# Designing a minibinder for an archaeal tail protein

The target is a tail protein from an archaeon, or possibly one domain of it.

Target sequence: MAAQLTFETTYQKQPSGTKGINDWMELNCSPATEVFRVTSDADGDFFYCNKISRAKAVMVQNHGATFATGVSRDTPKITIRNGTTTMNAKITIGHTATAECFSVIVIGEL

The site is a set of β-strands and their neighboring loops, and the binder is 68 residues long.

Starting binder: GRLRLVPARTQREAEKNLSPEQRRLARRALSIMRELNRFYRGEPDAPFFPIAPDDGSAPPFFMYFQEN

Folding the sequences together gives this model.
């Protein structure tokens, strides 16, 4: 069942991503940039960017079963919808395997 | 605005198929990836974004860009 992925709320130094723990960070640069590391357990899981309303470019890596060593060759089924005045850009993750780990860089506008 | 997938198996392949603005954003994303890997270097040894071999066997990542 598709669900909204939730994040730790702070920018902190993180070890390599941990499966099952979703985190994000904001880079202090221009244009606005957010980096996410998430585990998606179900096709259609999604999250909103924390500050970016309009994504201009998105880089996605599917790591497969773990963040530490995985690079999956499967094309992720990523849907990106830019936000409105009340919602930020939405990233939806489609996949066919059990829980998979993703790294996502979003570059865009506040 | 919508974003559509522009798949890239290598940086060289990506640049052939991108507009100048898309190429600039792709290079920024790659620069960010390398910086994040450098930033996390003090942690156990996995890079933040593992880089696949540049032999064309698999893309390390996929790029999505805003449509004109």

At the outset, the binder's second strand pairs with the target's backbone at K56, V58 and V60, while its second helix lies across target M59, I105 and I107.

Nothing here is measured: all structures and outcomes are computed predictions. Each trial mutates the parent sequence, meaning the best design so far, and is compared with it. Mutations always refer to the binder.

## The pairing strand and its neighbors

Problem 1. The mutations are A46E+F49M+P60I+F65H. In the loop, A46 grazes target S16 and A68, F49 rests on target Q61, S103 and I105, and P60 brushes target Q61. Strand residue F65 lies on target A57. Where does the variant stand in predicted binding?

Solution. Far behind the parent. No reliable binding position emerges, so there are no new contacts to read and no single mutation to blame.

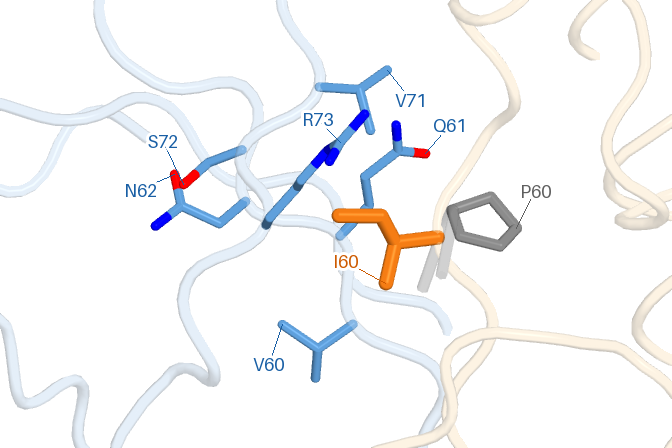
P60I is overlaid on the parent's pose near target Q61, V71 and R73, with the old side chain gray, the new one orange and target residues blue. These views use one predicted model apiece and draw its polar contacts as dashes; the text goes by what most predictions agree on, which may be fewer bonds.

Problem 2. Consider R28W+A58L+F62L+F65R. Helix residue R28 meets target I107, and loop residue A58 skims target R73. F62 pairs with target V60 and covers target T75 and P76, while F65 touches target A57. What is the predicted effect on binding?

Solution. Strongly negative, with placement again uncertain. Both trials so far replace F65 with a more polar residue, which may suit the target's alanine poorly, but neither isolates that mutation.

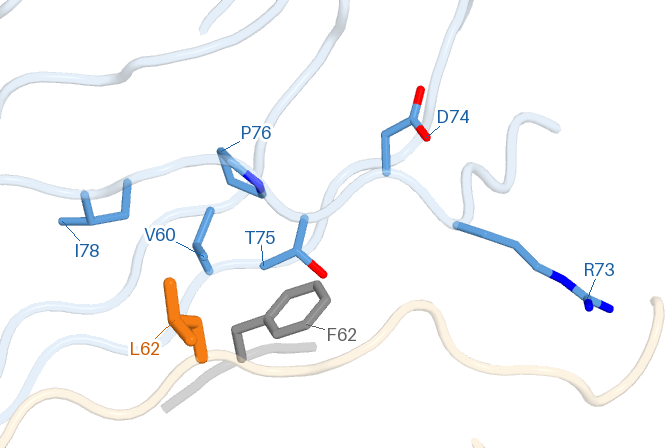
F62L is shown beside target V60, T75 and P76.

Problem 3. This trial makes I32T+F62Y+M63L+Q66N. Helix residue I32 contacts target L27, T33 and I105. Along the strand, F62 meets target V60, T75 and P76, M63 lies on target M59, and Q66 pairs with target K56. Is the variant predicted to bind more strongly?

Solution. Yes, stronger, and it becomes the parent. Y62 keeps the aromatic contacts and adds a hydrogen bond to target T75, while N66 adds one to the backbone of target A55. L63 stays on target M59, and T32 retains target L27 and I105. Extra hydrogen bonds along an intact strand pairing plausibly help, though the mutations share the credit.

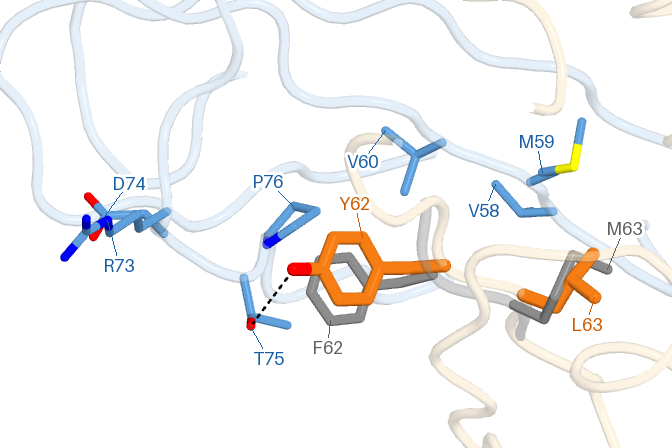
F62Y and M63L appear with target M59, V60, T75 and P76.

## The long loop and the helices

Problem 4. Both mutations in F49D+P53D lie in the loop. F49 now leans on target Q61, and P53 has no lasting target contact. How does predicted binding compare with the parent's?

Solution. About level, so the parent stays. Neither aspartate holds on to the target, and the binder shifts, bringing its L5 against target T75 and its M33 against target V60. The ring at position 49 appears dispensable here.

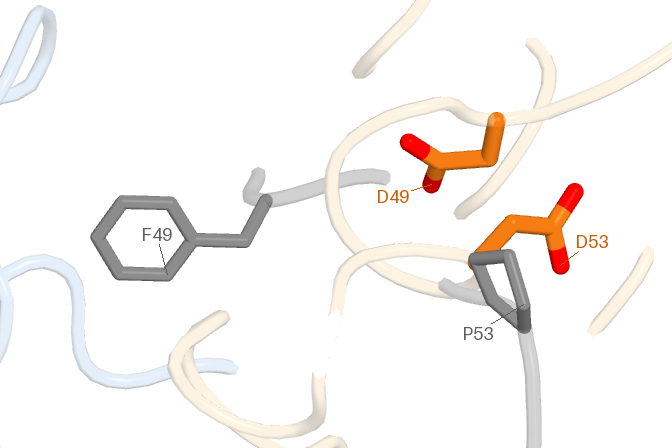
F49D and P53D are shown with the two binders superimposed and no target residue near enough to draw.

Problem 5. E15L alters a first-helix residue that makes no stable contact with the target. What does it do to predicted binding?

Solution. The effect is strongly negative. L15 reaches target I105, but with the binder in a different pose. The new hydrophobic side chain may favor a competing, poorer arrangement.

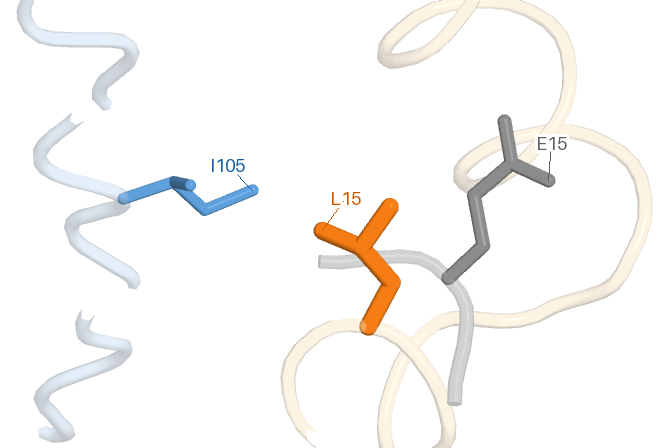
E15L is shown near target I105, with the two binders superimposed.

Problem 6. Take L25Q+Y40L+F49W+F65M. In the second helix, L25 sits against target K56 and A57, and Y40 against target P15. F49 touches target Q61, and F65 target A57. Is this a stronger predicted binder?

Solution. No, much weaker, and it has no dependable pose. L25 and F65 both cover target A57, so changing them together may uncover that patch, although the other mutations could also be responsible.

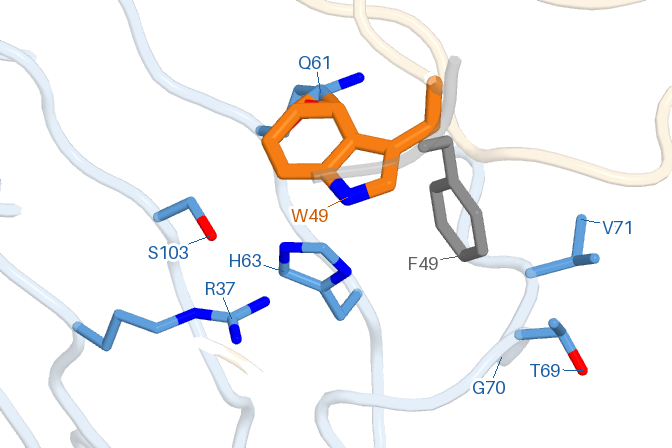
F49W is drawn among target R37, Q61, H63 and S103.

Problem 7. Next is E35Q+L36M+F49A+L63G. In the helix, E35 has no regular target partner and L36 contacts target M25 and V35. F49 meets target Q61, and L63 meets target M59. Where does predicted binding stand?

Solution. Behind the parent. M36 keeps the leucine's partners, Q35 grazes target L27, and A49 loses contact. G63 only brushes target V58 and M59, and binder M33 also leaves target M59. Glycine is a likely contributor, since it removes a hydrophobic side chain and tends to loosen strands.

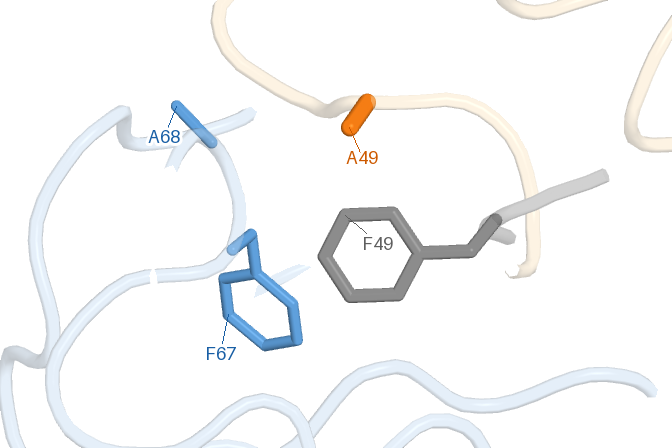
F49A is shown near target F67 and A68, with the two binders superimposed.

Problem 8. E43D shortens an acidic loop residue that has no persistent target contact. What is the predicted effect on binding?

Solution. Neutral, and the parent is kept. D43 does not engage the target either. Contacts trade places elsewhere, with binder N66 gaining target I80 as binder L3 loses it. Keeping the same charge at an unengaged position probably changes little.

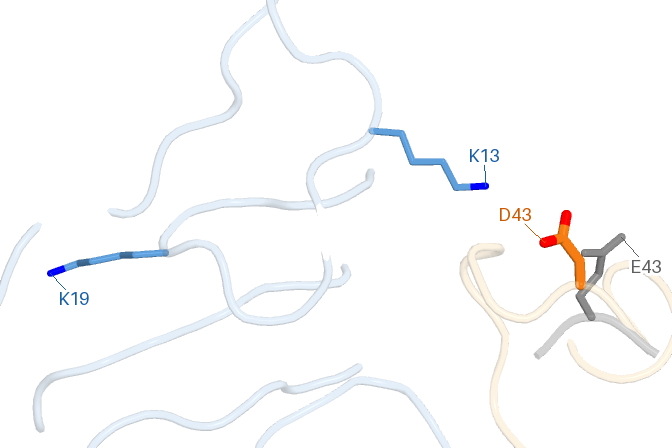
E43D appears with target K13 and K19.

## Both strands and the helix face

Problem 9. L3K+Y62N changes both binder strands. L3 lies along target I78, T79 and I80. Y62 pairs with target V60, covers target T75 and P76, and hydrogen-bonds to target T75. Is stronger binding predicted?

Solution. No, about equivalent, and the parent stays. K3 moves to target T75, and binder N66 picks up target I80. N62 keeps only the backbone pairing, which suggests that this matters more than the tyrosine's side chain, unless the new contacts compensate.

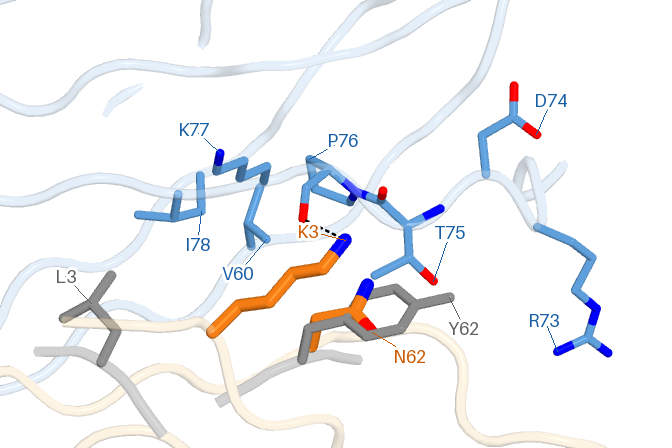
Y62N and L3K are shown with target V60, T75, P76 and I78.

Problem 10. The trial is G1I+R24D+A29Y+D45Q. Terminal G1 skims target I80. In the helix, R24 lies near the like charge of target K56, and A29 contacts target M59. Loop residue D45 forms a salt bridge with target K19 and a backbone hydrogen bond to target R37. Where does the variant fall in predicted binding?

Solution. Behind the parent. I1 and D24 hold no contacts, and Q45 loses the salt bridge. Y29 spreads over target A57, V58, M59, I105 and I107, but binder L25, T32 and M33 each lose a partner. The large ring may wedge the helix away, offsetting any relief from charge repulsion.

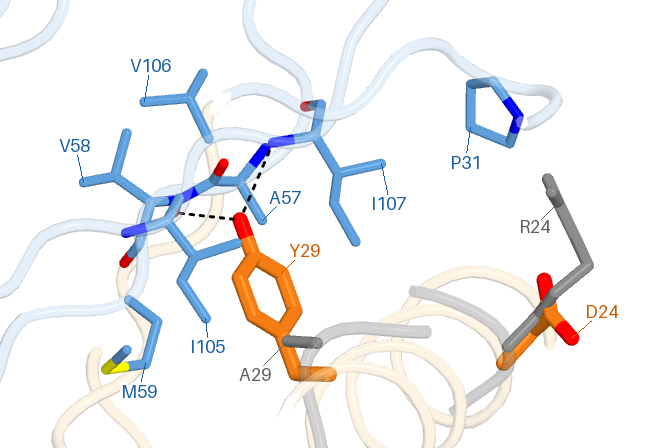
A29Y and R24D are drawn with target A57, M59, I105 and I107.

Problem 11. Now take E15L+F49D. E15, in the first helix, has no steady partner on the target, and loop residue F49 rests on target Q61. What is the predicted effect on binding?

Solution. Positive, and this becomes the parent. Neither new side chain holds a target contact, though binder D45 gains target F67. The contacts do not explain the gain well. E15L alone fares far worse and F49D with P53D is neutral, so the mutations seem to depend on their context.

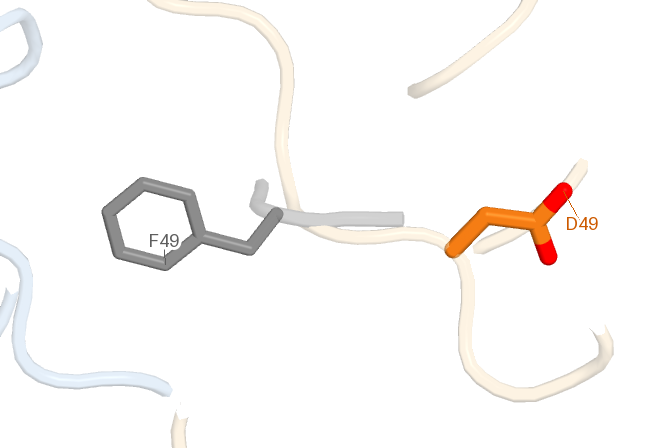
F49D is shown with the two binders superimposed and no target residue close enough to include.

Problem 12. In L3I+F39R, strand residue L3 starts against target I80 and helix residue F39 against target M25. Is the variant a stronger predicted binder?

Solution. No, roughly equivalent, so it is not carried forward. I3 preserves the hydrophobic contact, while R39 only grazes target M25. The ring at this end of the helix seems to contribute little.

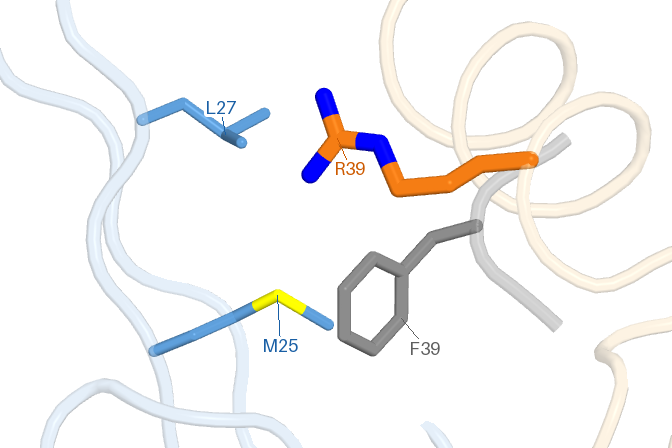
F39R appears beside target M25 and L27.

## Around the target's M59 and T75

Problem 13. M33Y replaces a helix methionine that lies on target M59 and I105. How does it stand in predicted binding?

Solution. Behind the parent. Y33 keeps target M59 but loses target I105. Binder L3 also leaves target I80, while binder L5 reaches target M59. A flexible methionine probably fits this hydrophobic patch better than a rigid ring with a polar tip.

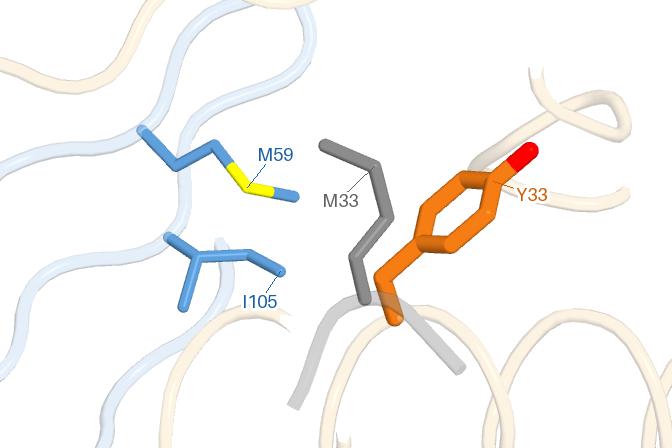
M33Y is shown with target M59 and I105.

Problem 14. A29S+L63V changes a helix residue and a strand residue that both touch target M59. What is the predicted effect on binding?

Solution. Strongly negative. Both replacements still touch target M59, so the contacts do not account for the drop. Serine brings a polar group to a hydrophobic spot and valine has less reach than leucine, and either might spoil a close fit.

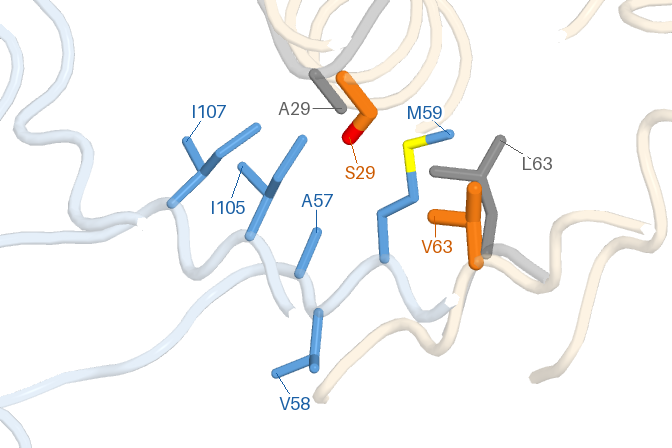
A29S and L63V are drawn around target A57, M59 and I105.

Problem 15. Consider L3H+A29F+P59W+L63F. L3 contacts target I80, loop residue P59 contacts target Q61 and V71, and A29 and L63 flank target M59. Is binding predicted to be stronger?

Solution. No, far weaker. H3 hydrogen-bonds to the backbone of target I78, W59 loses contact, and F63 stays on target M59. F29 covers the same broad patch as Y29 in trial 10, and binder L25 and T32 again lose partners. Crowding near target M59 is a plausible cause.

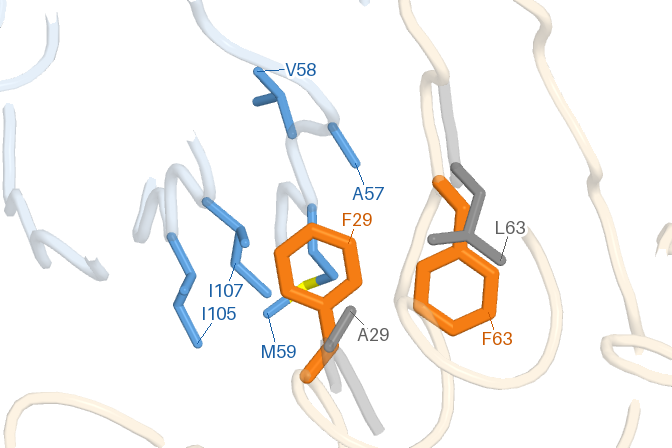
A29F and L63F appear with target A57, M59, I105 and I107.

Problem 16. P7E changes a first-strand proline with no lasting target contact. Where does it leave predicted binding?

Solution. Ahead of the parent, which it replaces. E7 only brushes target T75, but binder M33, P50 and Y64 gain contacts with target S103, M59 and V58, respectively, while binder N66 loses a hydrogen bond to target N82. The benefit is probably indirect: removing proline frees a backbone NH and may let the strand settle.

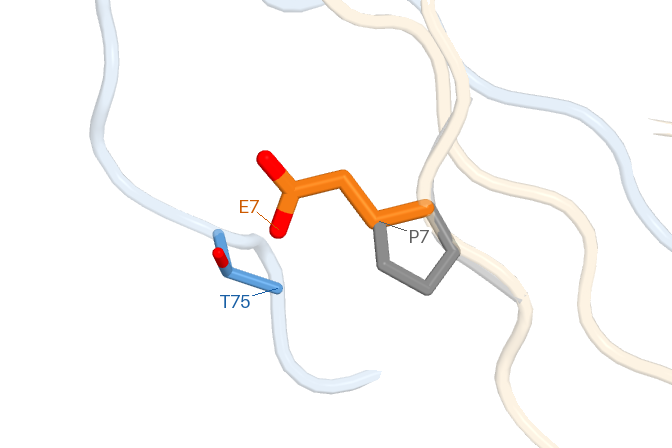
P7E is shown next to target T75.

Problem 17. In L5Q+L30F, strand residue L5 lightly touches target T75, and helix residue L30 lightly touches target M59. What is the predicted effect on binding?

Solution. Negative, so the parent stays. Q5 still skims target T75 and F30 makes fuller contact with target M59. However, binder M33 loses target S103, and loop contacts with target Q61 and A68 disappear. The ring may displace its neighbors, or the glutamine may unsettle the binder's fold.

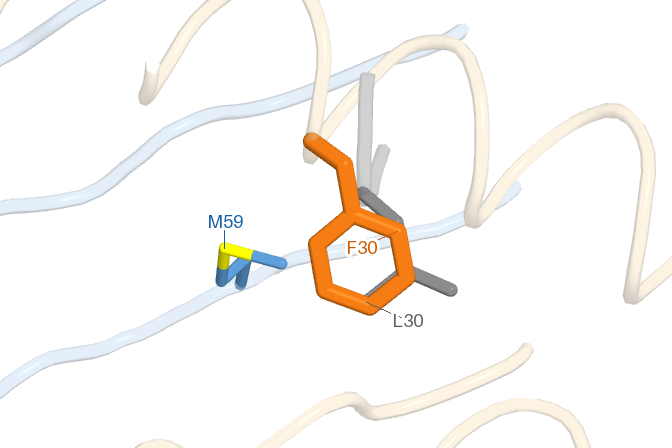
L30F is drawn against target M59.

## The whole interface

The best design comes from trial 16 and carries P7E+E15L+I32T+F49D+F62Y+M63L+Q66N. Its predicted binding is far better than the starting design's, and its interface is modelled with confidence.

Final binder: GRLRLVEARTQREALKNLSPEQRRLARRALSTMRELNRFYRGEPDAPFDPIAPDDGSAPPFYLYFNEN

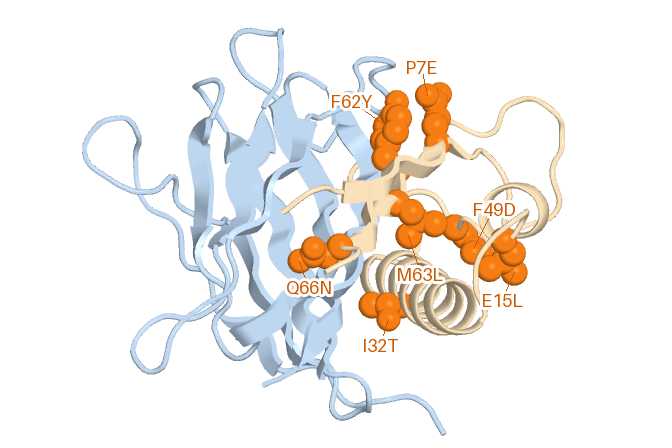
The final complex shows the target in pale blue, the binder in pale orange and side chains that differ from the start as orange spheres.

The predictions favor a binder strand whose positions 62, 64 and 66 pair with the backbone of target V60, V58 and K56. Binder Y64 covers target P76 and I78, and a short amide at 66 reaches the backbone of target A55. Tyrosine suits 62, though its ring appears optional. F65 on target A57 seems worth keeping, although it is never changed alone.

Around target M59, the predictions favor close hydrophobic packing: alanine at binder position 29, methionine at 33 and leucine at 63. Binder L25, T32 and L36 extend the helix's contact across the sheet, while binder E21 and D45 form salt bridges with target K56 and R37. Away from this core, they favor glutamate over proline at binder position 7, and leucine at 15 when accompanied by aspartate at 49.

The changes to avoid cluster around target M59. Variants with aromatic rings at binder positions 29, 30, 33 or 63, serine at 29, or glycine or valine at 63 are all predicted to bind less well, though only M33Y is tested alone.